# Mutating a helical minibinder against a Spo0E-like protein

A lone tyrosine lies among the aliphatic and charged side chains of a largely helical site on the Spo0E-like sporulation regulatory protein of Brevibacillus. This protein is the target of a 67-residue minibinder. Every structure and binding effect described here is computed rather than measured.

Target sequence: MNGMELVEFLRETENKMIHIHRAIDHISNEPTLKESVAVLTEVITDYQSQTDKVKSTLRHMDVNPHQGKHQHEDDSEE

Starting binder: DAEPLAEIFLDILEDEDDPEKVLEKARAFAAVFASFRRSAGDGEGEIERARRRMVRAVRDWMRRRRQ

Predicted complex (target, then binder):
């Protein structure tokens, strides 16, 4: 939730993307692993979407430090 | 080194609710790990046993995660 935690998430997620790229490079020469490449590519795409959202959140915290508080308090009981 | 990929895979499993998609991703990652083991010189029998063990562990993990 706080800005430091979000920055740590970005660093960790970008490191995960590096490892996935290396895995794709390792298997790209194996034609029988095309489906694995597709799955790893989906994973990177999801990570990029998540990091884009976190970057947007950090920009809003920087510009609007007092933006409205959440009014939903009952979403954690499943 | 396959350890970082294993951690990524576990994170993905926690986010995915569809059992068919979970198994699809498990098979894809197991094939990647098998490729790393083959490059390291492991025998095909050992690689296949490790691949089957991983898919079984994922199935068991999904069962425990359900209520």

The binder's first helix lies against target K16, H19, I20, A23, V43 and Y47. Its second covers target S36, V39 and L40 and reaches target H26 and E30. Each variant is made from, and compared with, the working design, meaning the best sequence so far. Mutations always refer to the binder.

## V32T and S35H

This pair in helix 2 is far inferior by the score. Binder V32 originally grazes a mostly nonpolar patch, while S35 hydrogen-bonds to target H26 and E30. The variant has no reliable pose, so unwelcome polarity and broken hydrogen bonds are only possible explanations.

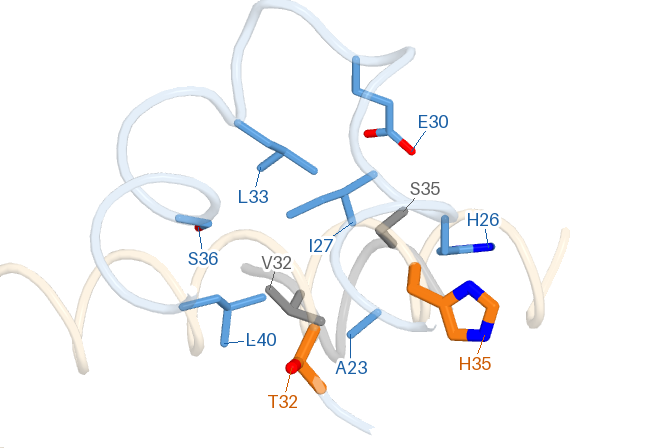
V32T and S35H overlaid on the earlier pose, with old side chains gray, new ones orange, and target residues, including H26, I27 and E30, blue. Dashes in these pictures mark polar contacts in a single prediction; the text follows the consensus of the predictions, so the two can differ.

## E24R

Predicted affinity increases with E24R. The glutamate in helix 2 has no lasting partner, whereas arginine forms salt bridges with target E35 and E42 and rests against target V39. A long, positive side chain probably suits this hydrophobic spot flanked by acids. E24R enters the working design.

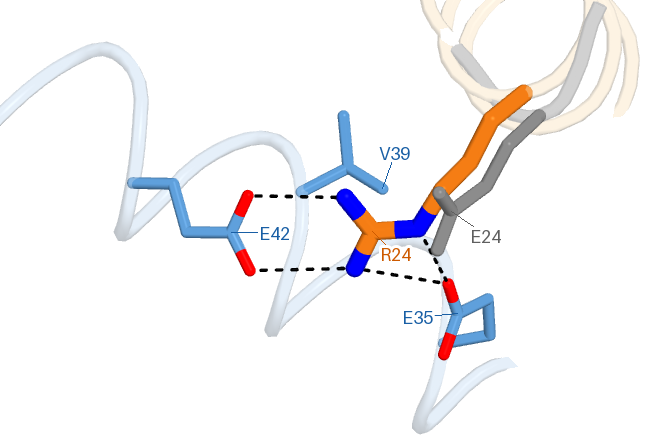
E24R with target E35, V39 and E42.

## I8R and D11S

Together, I8R and D11S are predicted to destabilize the complex greatly. In helix 1, arginine keeps the isoleucine's contact with target H19 and hydrogen-bonds to target N15, but gives up packing against target K16 and I20. Serine replaces the salt bridge to target K16 with a hydrogen bond. Binder I12 and D15 pick up the abandoned partners, but contacts with target E35, V39 and V43 are lost, suggesting a shifted interface.

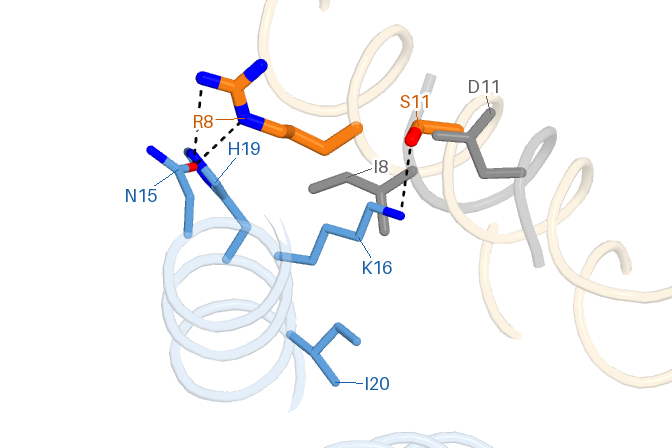
I8R and D11S with target N15, K16, H19 and I20.

## I8M and A31L

The combination of I8M and A31L is predicted to be harmful. Methionine retains packing against target K16, H19 and I20, and leucine in helix 2 makes fuller contact with target L33. Binder L5, however, loses target H19. These modest changes do not clearly explain the decline.

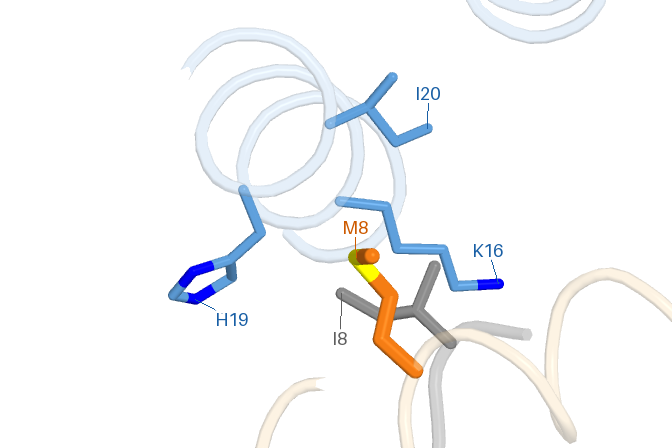
I8M beside target K16, H19 and I20.

## I12N and R24N

With I12N and R24N, predicted affinity decreases. Binder N12, in helix 1, still touches target V43 and adds a hydrogen bond to target Y47. Binder N24 loses the salt bridges to target E35 and E42 and only brushes target V39, a loss that plausibly outweighs the new bond.

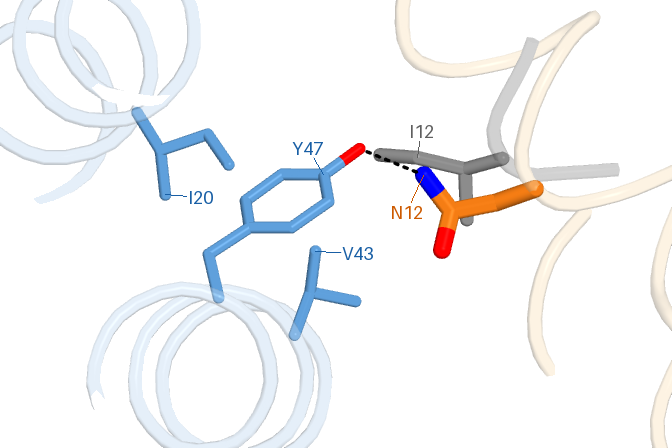
I12N with target I20, V43 and Y47.

## I12F and F36M

The variant carrying I12F and F36M is inferior by the score. Phenylalanine meets target V43 as isoleucine does, but methionine in helix 2 keeps little of the packing against target H26. Either extra bulk at binder position 12 or looser contact at 36 could be responsible.

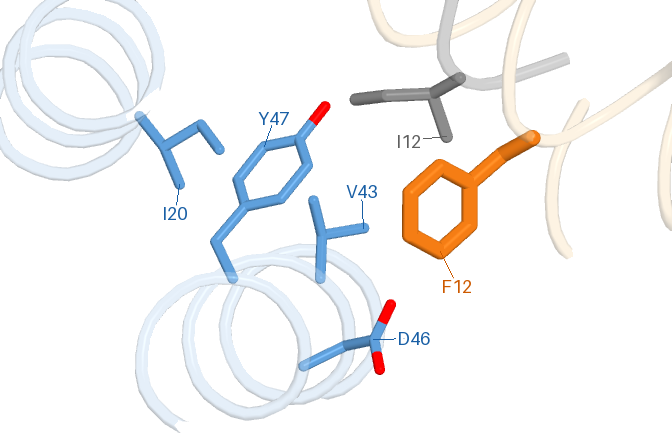
I12F among target I20, V43, D46 and Y47.

## F29E and F36Y

F29E with F36Y is predicted to be harmless, though no improvement, and is not kept. Tyrosine preserves the contact with target H26, while glutamate in helix 2 loses the one with target L40. That packing may be dispensable, unless the tyrosine offsets its loss.

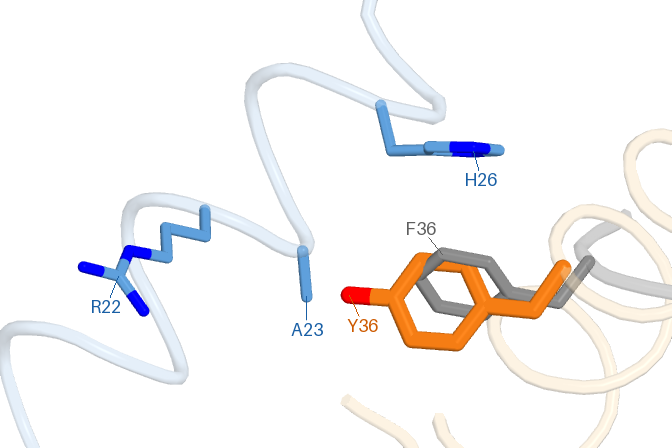
F36Y near target R22, A23 and H26.

## I12V and F36L

I12V and F36L are jointly predicted to stabilize the complex, and both join the working design. Valine still lies against target V43, and leucine against target H26. Smaller hydrophobic side chains may let the helices settle more comfortably, but the unchanged partners do not reveal which mutation helps.

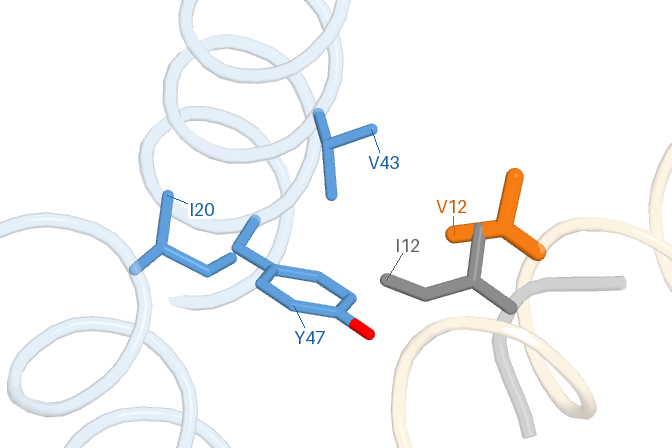
I12V with target I20, V43 and Y47.

## A28N and A31F

Predicted affinity falls sharply with A28N and A31F. In helix 2, binder A28 sits against target S36 and V39, with a backbone hydrogen bond to that serine, and binder A31 skims target L33 and S36. No dependable pose emerges for the variant, perhaps because larger side chains crowd this close approach.

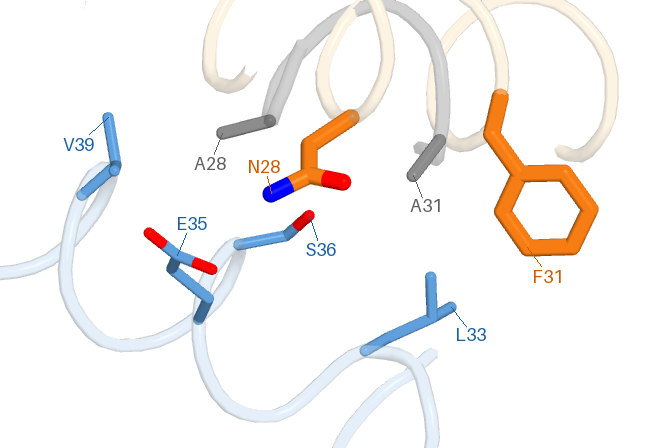
A28N and A31F with target L33, E35, S36 and V39.

## L5V and A28P

L5V with A28P is predicted to be very harmful. The shorter valine in helix 1 scarcely reaches target A23. Proline keeps the alanine's contacts and adds target E35, but binder R24 loses its packing against target V39. Proline may also strain helix 2, since it lacks the amide hydrogen that helical bonding uses.

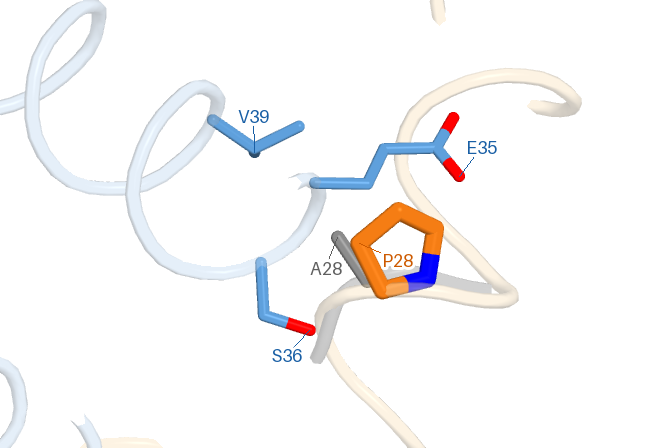
A28P beside target E35, S36 and V39.

## D11E and A28M

By the score, D11E with A28M is far inferior. Glutamate preserves the salt bridge to target K16. Methionine packs against target E35 and V39, while binder R24 and K25 both lose that valine and R24 loses target E42. The bulky residue seems to displace its neighbors, and new contacts elsewhere with target I27 and L40 do not compensate.

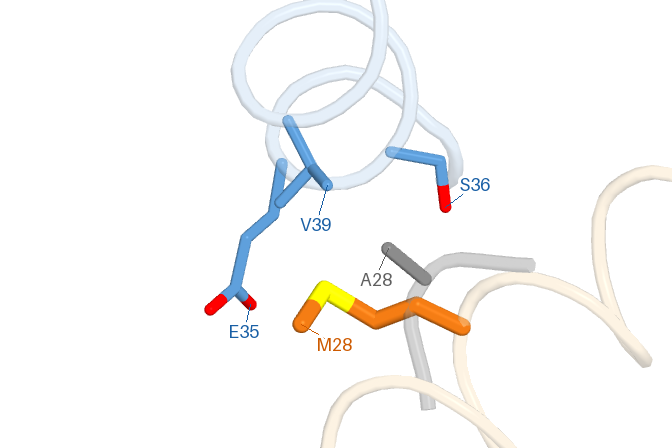
A28M with target E35, S36 and V39.

## R24V and S39V

These two helix 2 mutations are predicted to destabilize the complex. Neither valine holds a target contact, so the arginine's salt bridges and packing disappear along with the serine's hydrogen bond to target H26. Binder F9 gains target L40 and binder R38 pairs with target E30, apparently without making up the difference.

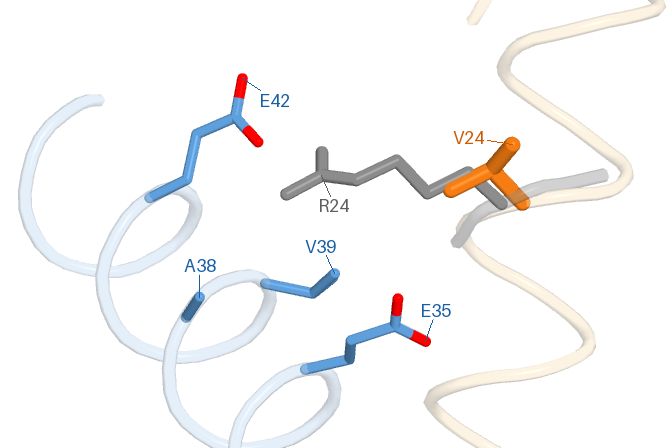
R24V near target E35, A38, V39 and E42.

## V12E

V12E alone decreases predicted affinity. Glutamate retains contact with target V43, and adds both packing and a hydrogen bond to target Y47. The likely cost is stripping water from a charged group in nonpolar surroundings, which extra contacts need not repay.

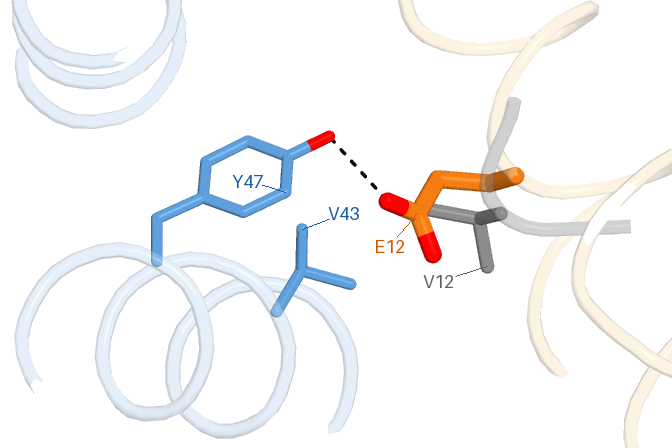
V12E with target V43 and Y47.

## D1S and D15H

D1S with D15H is superior by the score and becomes the working design. Neither position, at the N terminus and in helix 1 respectively, has a steady target contact before or after. Contacts therefore offer no explanation, although removing negative charge may ease the approach to an acidic target.

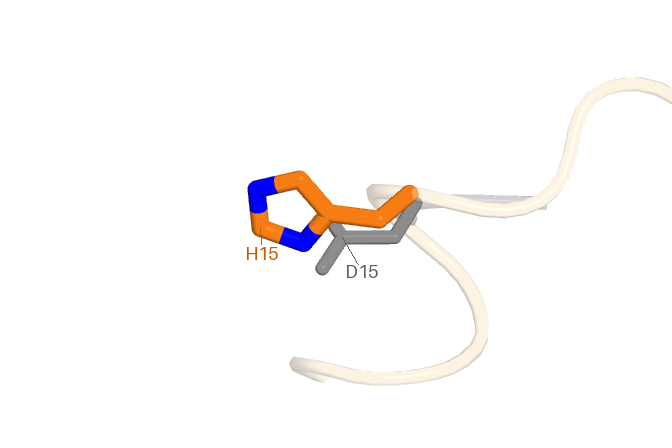
D15H, with no target residue close enough to draw.

## V55R

V55R leaves predicted affinity essentially unchanged and is not carried forward. Neither side chain engages the target from this position in helix 3. A salt bridge appears between binder R38 and target E30 without evident benefit.

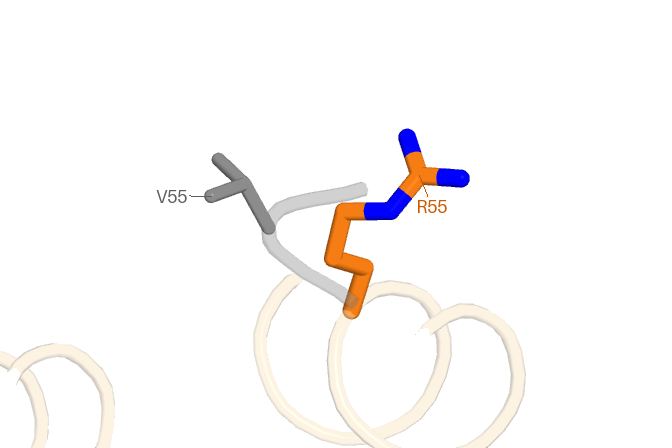
V55R, with no target residue within drawing range.

## P4A

P4A is predicted to be neutral, and the working design keeps its proline. Both residues touch target H19 from the start of helix 1, so the proline ring appears unnecessary for this contact. Binder R38 again pairs with target E30.

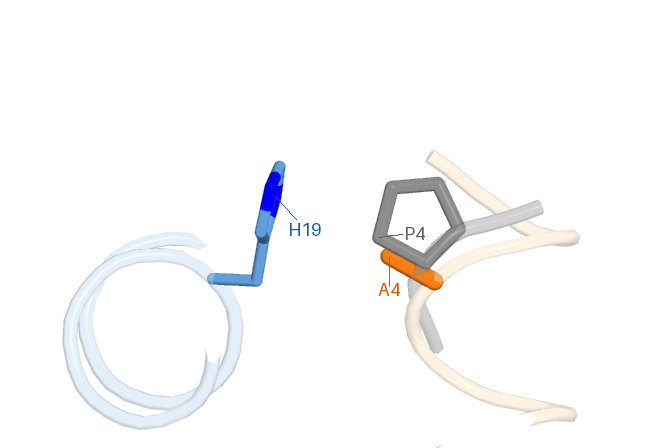
P4A beside target H19.

## R24E and S39E

R24E and S39E together are predicted to destabilize the complex severely. Binder E39 keeps a hydrogen bond to target H26 and adds packing there, but binder E24 loses all the arginine's contacts. Repulsion from target E35 and E42 probably contributes, and the second new acid may add to the penalty.

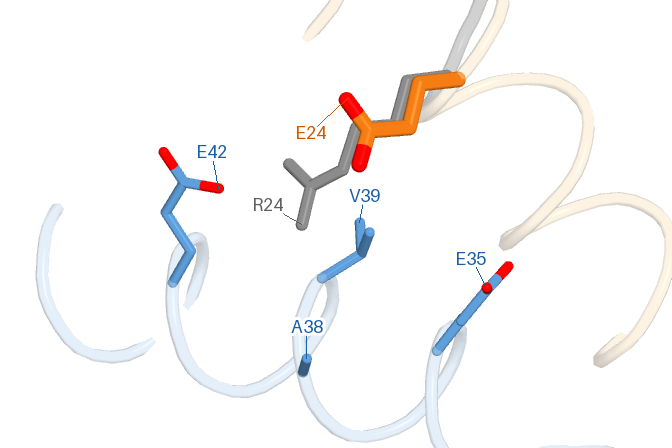
R24E with target E35, A38, V39 and E42.

## A40G and I47V

A40G with I47V is predicted to be helpful, and both are kept. Neither the loop position 40 nor position 47 in helix 3 steadily contacts the target, before or after. Binder R38 gains its bridge to target E30, but that bridge also appears in variants that bring no gain, so the cause remains unclear.

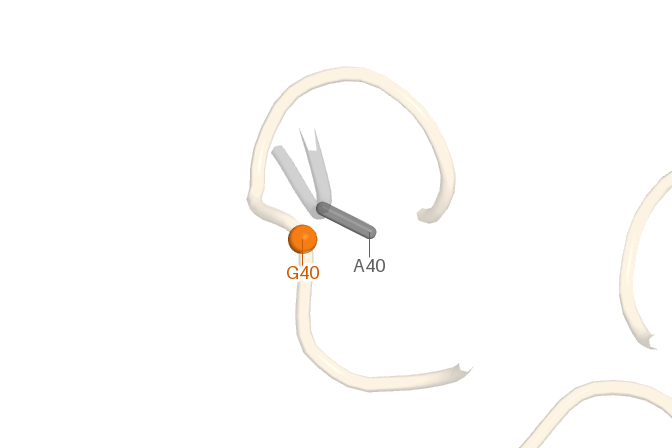
A40G, with no target residue near enough to show.

## The resulting design

The best design combines D1S, I12V, D15H, E24R, F36L, A40G and I47V. It is far superior to the start by the score, and its interface is predicted with confidence.

Final binder: SAEPLAEIFLDVLEHEDDPEKVLRKARAFAAVFASLRRSGGDGEGEVERARRRMVRAVRDWMRRRRQ

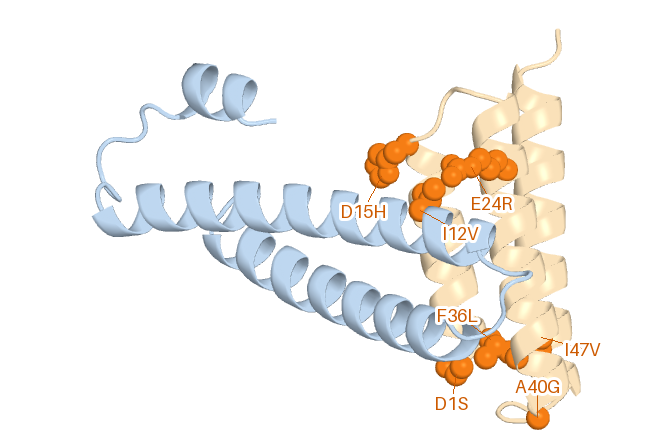
The final complex, with the target pale blue, the binder pale orange, and side chains that differ from the start as orange spheres.

## What this target wants from a binder

The predictions most clearly favor arginine at binder position 24, bridging target E35 and E42 across V39. Further along helix 2, they favor retaining a small alanine at 28 against target S36 and V39, and a hydrogen-bonding serine at 35 for target H26 and E30. Leucine at binder position 36 suffices to cover target H26.

In helix 1, the favored binder offers aliphatic side chains: L5 for target A23, I8 for target K16, I20 and Y47, and V12 for target V43. Binder D11 supplies an acid for target K16 and a hydrogen bond to target Y47.

The predictions disfavor glutamate at binder position 12 or 24. They also argue against larger residues or proline at 28, bulk at 31 and charge at 8, although that evidence comes only from paired mutations.